Interviewer: A loop histidine, followed by a proline and a leucine, marks this site on a type VI secretion protein from Pseudomonadaceae.

The target sequence is: MVTVSACSSQREAPPAPPADDAQVLAEHTFDEGLRAYEAGNYYLAEQTFLSPAIWRADAQVQLKALKYLAFSYCVTERPIQCRFAFDRALQIDPTFHPGTAEASHPLWGPVFVQAARR

The starting minibinder, 92 residues long, is: SEVLALIKKLKALIEEQRKNGIDQDKLAEEIKLLDQIMEKSPDLRGKASKLKDVVEWAFNNPDMEEAIQRRTLKAMAFMASRIEQKAKALEQ

Here is the predicted structure of the unmutated complex.
């Protein structure tokens, strides 16, 4: 018996839905925050990542924003706020990880490790 | 002052690496400068020790991703400026 049901009909292939305006705004807001972070403007990055627009996006955008928000806090000597940003990321997705090299980074690695413990 | 001269050398090495990429010899010199800063100014020891941890981490991770290198050099530059600000305030 040749079954094609799982392979050929597992998903409908409709036209992609239009992008959500809130999601598009959030992605643009994240890109602004990342540019500020990469320029070393950590306080501007913080303000941008705290924008309400971020919280209306999907989890992927929120997690990326929380990662760089945590980095901004840790670089600016605010480890308690850095910890809270990592705690929030882990609440959204318990498998969140900033990357292997980032977990060993002395500015934010120890803070992430502590947040990942219960 | 002598401490401010050391900090200026530290910042110059960081800026050269931001422009040209990480250089293991420059990182090693930064470690030496940070040790001298901490010896000469106990009040700067907290901030200088944190920057030294980052410089040593970069020295021990020469194969890190270029994006992580750039982010780390930006953080080092910020931290060195904070050390300079404190040093100037202490000399006022």
């Amino acid at each position: 018996m040749v079954t094609v049901s799982a392979c050929s009909s597992q998903r409908e292939a409709p036209p992609a839905p239009p992008a959500d305006d809130a999601q598009v705004l959030a992605e643009h807001t994240f890109d602004e925050g990342l540019r500020a972070y990469e320029a070393g403007n950590y306080y501007l990055a913080e303000q941008t990542f705290l924008s309400p627009a971020i919280w209306r996006a999907d989890a992927q955008v929120q997690l990326k924003a929380l990662k760089y928000l945590a980095f901004s806090y840790c670089v600016t000597e605010r480890p308690i706020q850095c910890r809270f940003a990592f705690d929030r990321a882990l609440q959204i997705d318990p498998t969140f990880h900033p990357g292997t090299a980032e977990a060993s980074h002395p500015l934010w690695g120890p803070v992430f490790v502590q947040a990942a413990r219960r | 002052s002598e401490v401010l001269a050391l900090i200026k050398k530290l910042k110059a090495l960081i800026e050269e690496q931001r422009k040209n990429g990480i250089d293991q010899d420059k990182l090693a010199e930064e470690i030496k400068l940070l040790d001298q800063i901490m010896e000469k100014s106990p009040d700067l020891r907290g901030k200088a020790s944190k920057l030294k941890d980052v410089v040593e981490w970069a020295f021990n991770n020469p194969d890190m991703e270029e994006a992580i290198q750039r982010r780390t050099l930006k953080a080092m530059a910020f931290m060195a400026s904070r050390i300079e600000q404190k040093a100037k305030a202490l000399e006022q």

How do they meet?

Designer: Binder helices 3 and 4 face that histidine, target H105, and the surrounding loops and helices. All structures and binding effects here are inferred by computation, not observed.

Interviewer: Binder V54 rests on target P106 and L107, while binder A75 touches target V75 and hydrogen-bonds through its backbone to target Y42. Say we introduce V54I/A75R. Gain, loss, or no real change?

Designer: A large predicted loss. No reliable bound arrangement emerges, so contacts cannot explain it. Crowding or a buried charge is plausible, but neither substitution can be singled out.

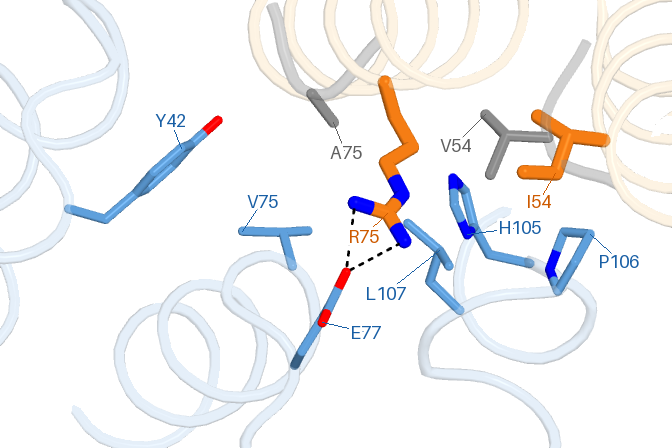
V54I/A75R near target Y42, V75, P106 and L107, with old side chains gray, new ones orange and target residues blue. Here and below, any dashes link polar atoms that lie close in one sampled model; the text counts only contacts that most of the models share.

Interviewer: Binder D25 has no steady partner, whereas R71 lies against target Y37 and Y68, hydrogen-bonds to the latter and forms salt bridges with target E38 and E102. Does D25E/R71F favour binding or disfavour it?

Designer: Strongly disfavours it, in the prediction. The phenylalanine instead meets target F71, V75, H105, L107 and W108. Losing arginine's polar network is the likelier cause, though D25E is not separated out.

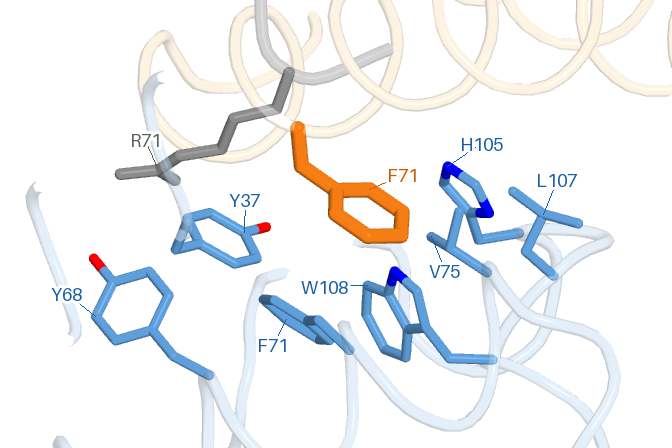
R71F among target Y37, Y68, F71, H105 and W108.

Interviewer: Binder K74 leans on target A39. I'm worried K74T might wreck binding. Should I be?

Designer: No, it is predicted to enhance it, and this design becomes the incumbent, the base for further substitutions. Threonine only grazes target E38, A39, G40 and Y42, so no firm new contact explains the gain.

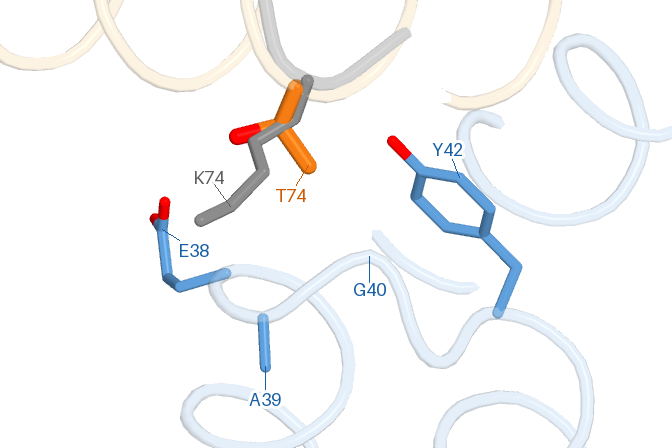
K74T beside target E38, A39, G40 and Y42.

Interviewer: Binder R82 forms a salt bridge with target E77. Label R82L as gain, loss, or neutral.

Designer: Neutral, as modelled. Leucine hardly reaches that glutamate, suggesting the bridge is dispensable. A tie leaves the incumbent in place.

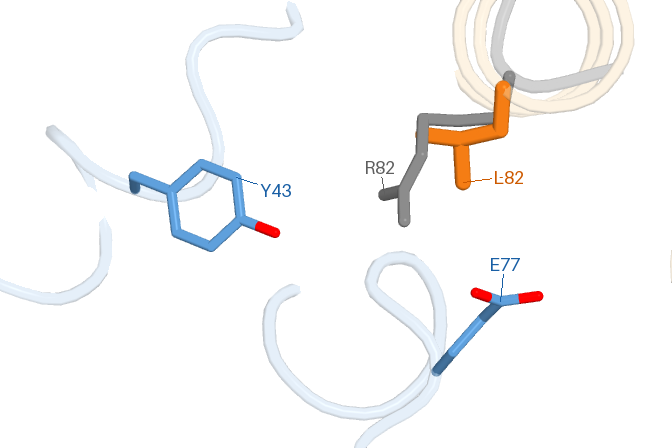
R82L near target Y43 and E77.

Interviewer: Binder K50 just brushes target E77, as binder D53 does target P106. Choose one label for K50R/D53A: beneficial, detrimental, or neutral.

Designer: Beneficial, by prediction, and both join the incumbent. Arginine hydrogen-bonds to the backbone of target C74 and lies along target E77 and L107, while alanine settles against target P106. Binder W57 and A75 give up some contact. Arginine's reach may help, as may a nonpolar neighbour for proline, but their shares are unresolved.

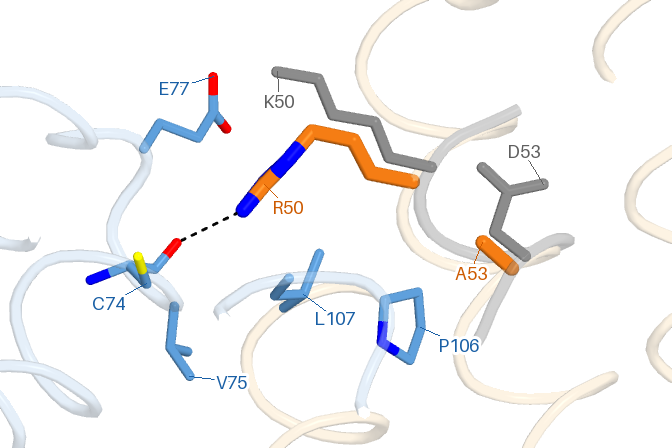
K50R/D53A with target C74, E77, P106 and L107.

Interviewer: Binder K47 pairs with the charge of target E77. Say we make K47R. Gain, loss, or no real change?

Designer: No real change is expected. Arginine keeps the salt bridge and adds packing there, but either positive residue seems sufficient.

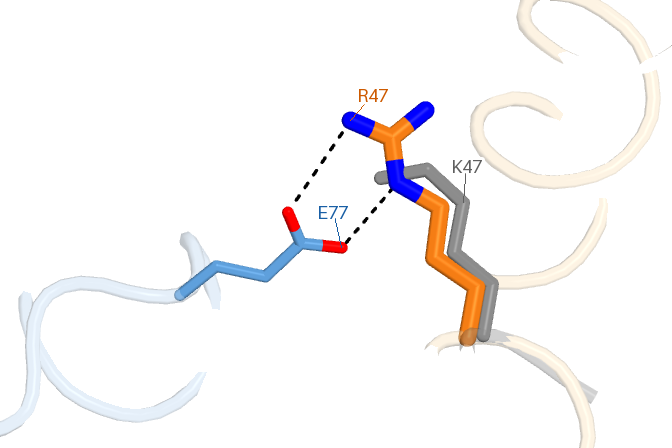
K47R beside target E77.

Interviewer: Binder T74 skims target E38, A39, G40 and Y42, and binder A75's backbone bonds to that tyrosine. Does T74D/A75V favour binding or disfavour it?

Designer: The prediction disfavours it. Valine keeps the backbone bond and touches target V75. Aspartate sits near target E38, so charge repulsion is a suspect, though this pair cannot establish that.

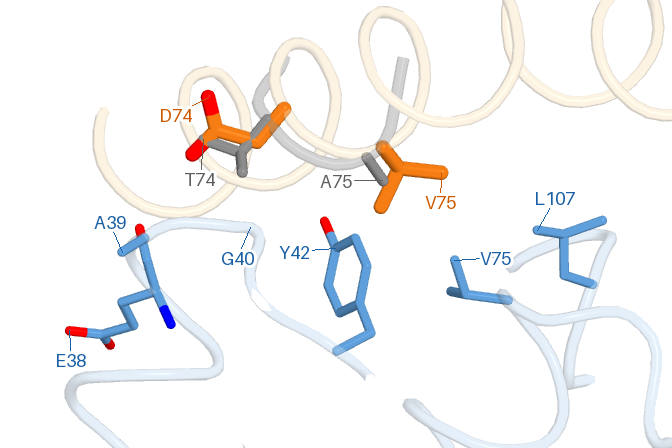
T74D/A75V near target E38, Y42 and V75.

Interviewer: Binder R50 holds the target's C74 backbone, E77 and L107, and binder V54 touches that same leucine. Should I worry about R50M/V54Y?

Designer: Yes, binding is predicted to worsen greatly. Methionine keeps the packing but loses the hydrogen bond. Tyrosine meets target L107 and bonds to target H105, yet may be too bulky. Either could be responsible.

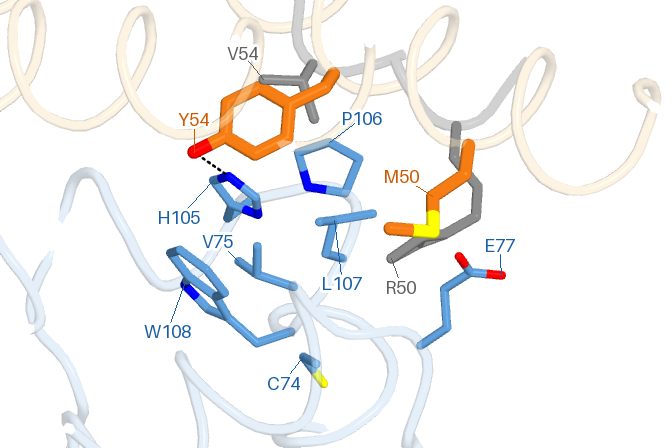
R50M/V54Y with target C74, E77, H105 and L107.

Interviewer: Binder T74 only lightly touches the target around A39. Is T74A a gain, a loss, or neutral?

Designer: Neutral in the model. Alanine makes the same glancing contacts, so threonine's hydroxyl appears unnecessary.

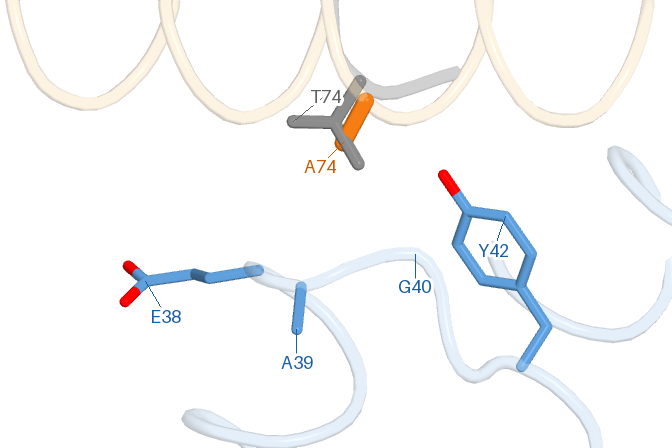
T74A beside target E38, A39, G40 and Y42.

Interviewer: Binder F78 covers target Y42, V75 and T76, while binder R50 bonds to target C74. Is R50V/F78V beneficial, detrimental, or neutral?

Designer: Highly detrimental to predicted binding. Valine 50 retains only target L107, and valine 78 only target Y42. Both are probably too short, although the loss cannot be divided between them.

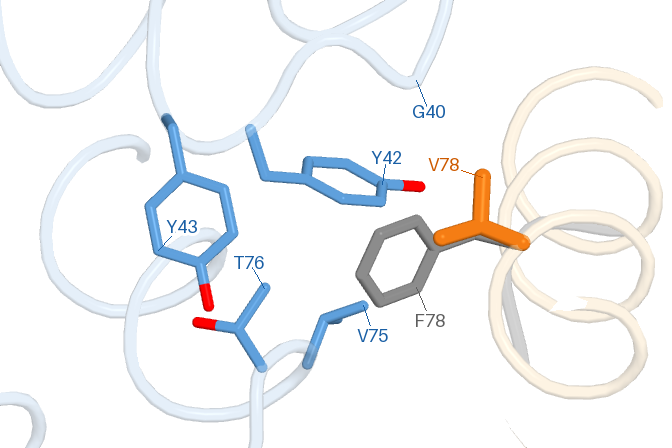
F78V near target Y42, V75 and T76.

Interviewer: Binder W57 hydrogen-bonds to target S104 and rests on target H105 and P106. Binder R82 now just grazes target Y43. Say we build W57Y/R82E. Does binding move?

Designer: No real change is predicted. Tyrosine covers the same loop and bonds to the backbone of target A101, so another aromatic apparently serves. The glutamate finds no lasting partner.

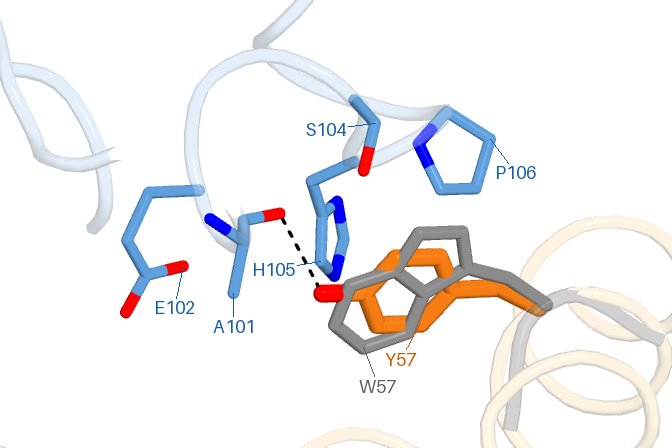
W57Y with target A101, S104, H105 and P106.

Interviewer: Back to binder T74, at the edge of target E38. Does T74D alone favour binding or disfavour it?

Designer: It sharply disfavours modelled binding. Aspartate itself makes little contact, but binder R71 loses its packing and salt bridge with target E38 and pairs with target E102. The added negative charge probably disturbs this acidic neighbourhood.

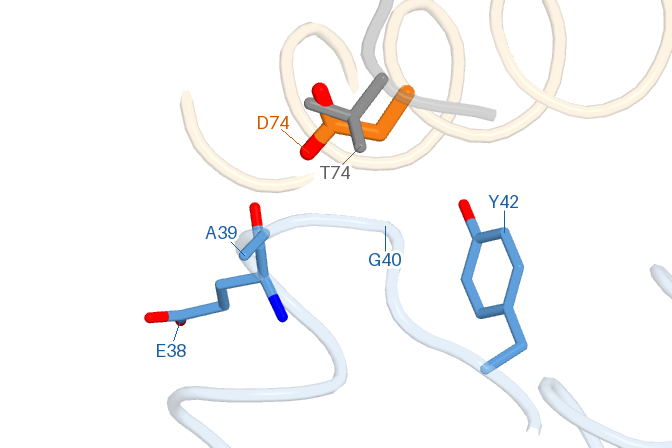
T74D beside target E38, A39, G40 and Y42.

Interviewer: Binder V54 sits on target L107, and binder T74 skims target A39. Could V54W/T74Y wreck binding?

Designer: Yes, a large drop is predicted. Tyrosine rests on target A39, and tryptophan reaches target V75, H105, L107 and W108, bonding to the histidine. However, binder W57 and R71 lose their hydrogen bonds to target S104 and Y68. Bulk at 54 may displace its neighbours, though no design isolates it.

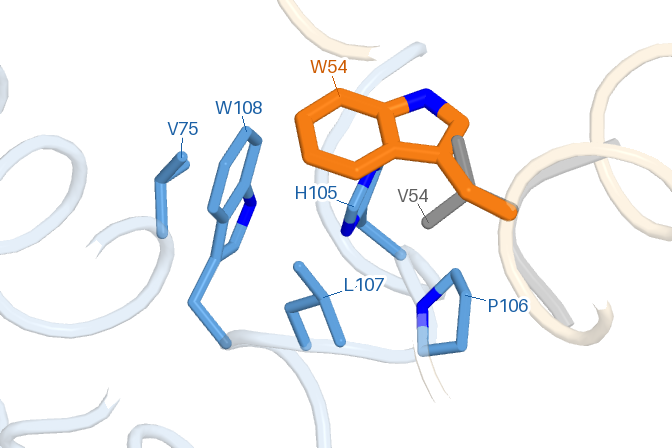
V54W among target V75, H105, L107 and W108.

Interviewer: Binder I68 lies against target E102. Label I68Q as gain, loss, or neutral.

Designer: Computed as neutral. Glutamine trades packing for a hydrogen bond to that glutamate, perhaps only repaying the cost of shedding water.

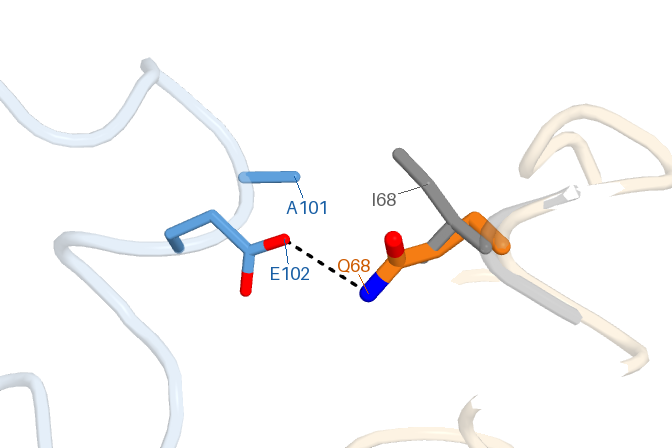
I68Q near target A101 and E102.

Interviewer: Binder A75 offers its backbone to target Y42. Choose a label for A75Y: beneficial, detrimental, or neutral.

Designer: Neutral, by prediction. Tyrosine keeps that bond and presses on target Y42, V75 and L107, but binder R71, F78 and M79 each lose a packing contact. The changes may cancel.

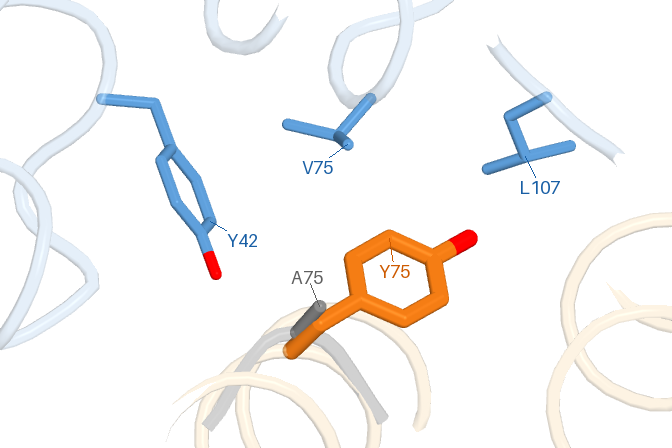
A75Y with target Y42, V75 and L107.

Interviewer: Binder I68 touches target E102, and binder T74 brushes target A39 and G40. Say we introduce I68R/T74W. Gain, loss, or no real change?

Designer: No real change in predicted binding. Arginine meets target A101 and forms a salt bridge with target E102, while tryptophan covers target A39 and G40. Binder R71 loses its hold on target Y68, possibly offsetting those additions.

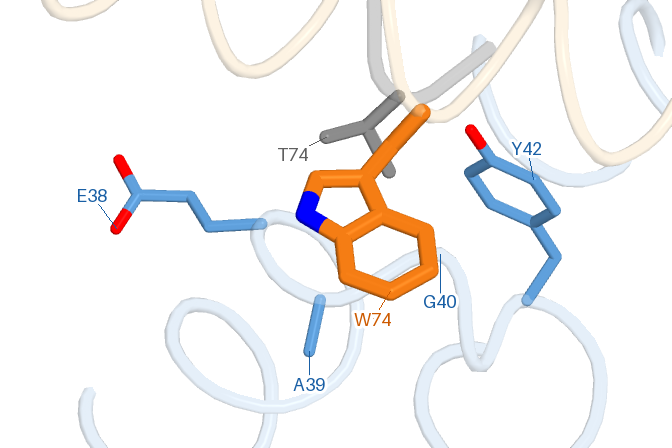
T74W beside target E38, A39, G40 and Y42.

Interviewer: Binder F78 spans target Y42, V75 and T76. Does F78Y favour binding or disfavour it?

Designer: Neither, the model suggests. Tyrosine touches the same residues, so the ring probably does the work.

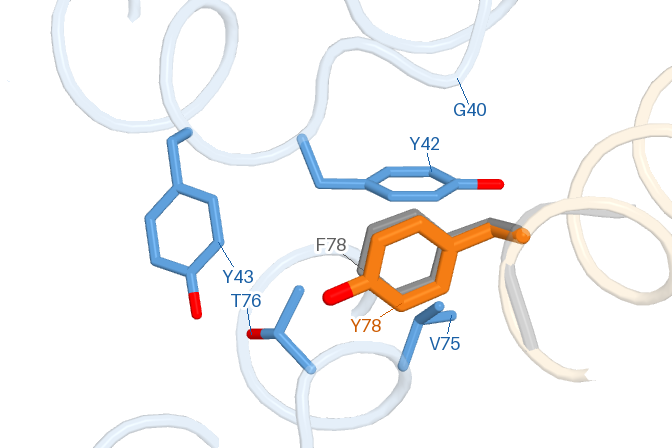
F78Y near target Y42, V75 and T76.

Interviewer: Binder R82 scarcely reaches target Y43. Should R82Y worry me?

Designer: No, it seems to leave predicted binding alone. Tyrosine leans on target E77, but this position appears peripheral.

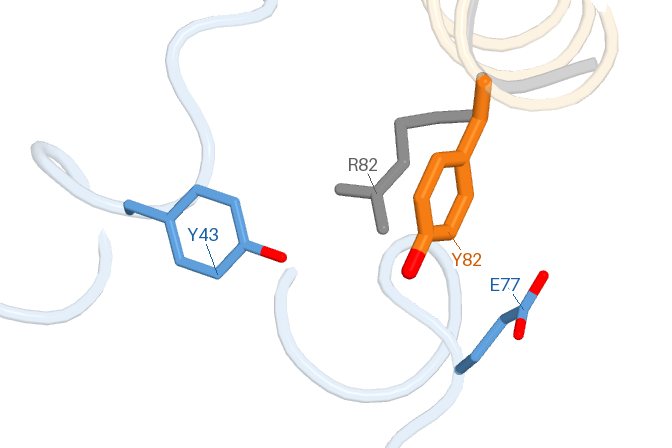
R82Y near target Y43 and E77.

Interviewer: Which design comes out best overall?

Designer: The incumbent, carrying K50R/D53A/K74T. Its predicted binding is far better than the start's, and its interface is confidently modelled.

Its sequence is: SEVLALIKKLKALIEEQRKNGIDQDKLAEEIKLLDQIMEKSPDLRGKASRLKAVVEWAFNNPDMEEAIQRRTLTAMAFMASRIEQKAKALEQ

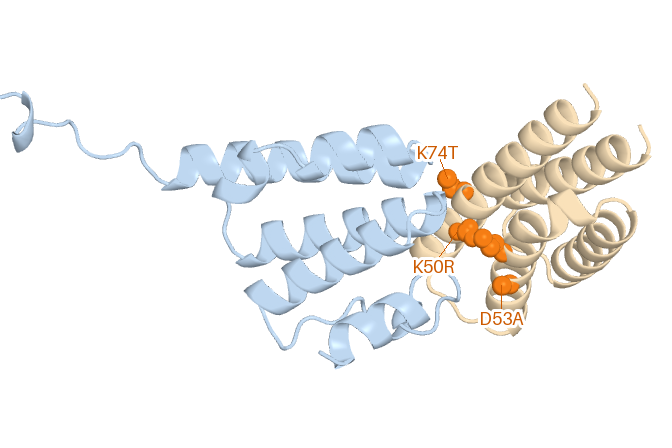
The final complex, with the target pale blue, the binder pale orange and the K50R/D53A/K74T side chains as orange spheres.

Interviewer: So what does this target want from a binder?

Designer: On binder helix 3, the predictions favour arginine at 50, reaching the target's C74 backbone, together with alanine at 53 against target P106. A compact valine at 54 and an aromatic at 57 cover the target's histidine loop, while a positive residue at 47 meets target E77.

On helix 4, they favour arginine at 71 for target E38 and Y68, and an aromatic at 78 over target Y42, V75 and T76. The backbone at 75 bonds to target Y42, and methionine at 79 rests on target L107. Position 74 suits an uncharged residue such as threonine or alanine, while 68 and 82 are permissive.

The clearest thing to avoid is aspartate at 74. Paired substitutions also warn against enlarging 54, putting arginine at 75, shrinking 78, or removing arginine from 50 or 71. Extra contacts bring no predicted benefit when they merely replace ones the neighbours already make.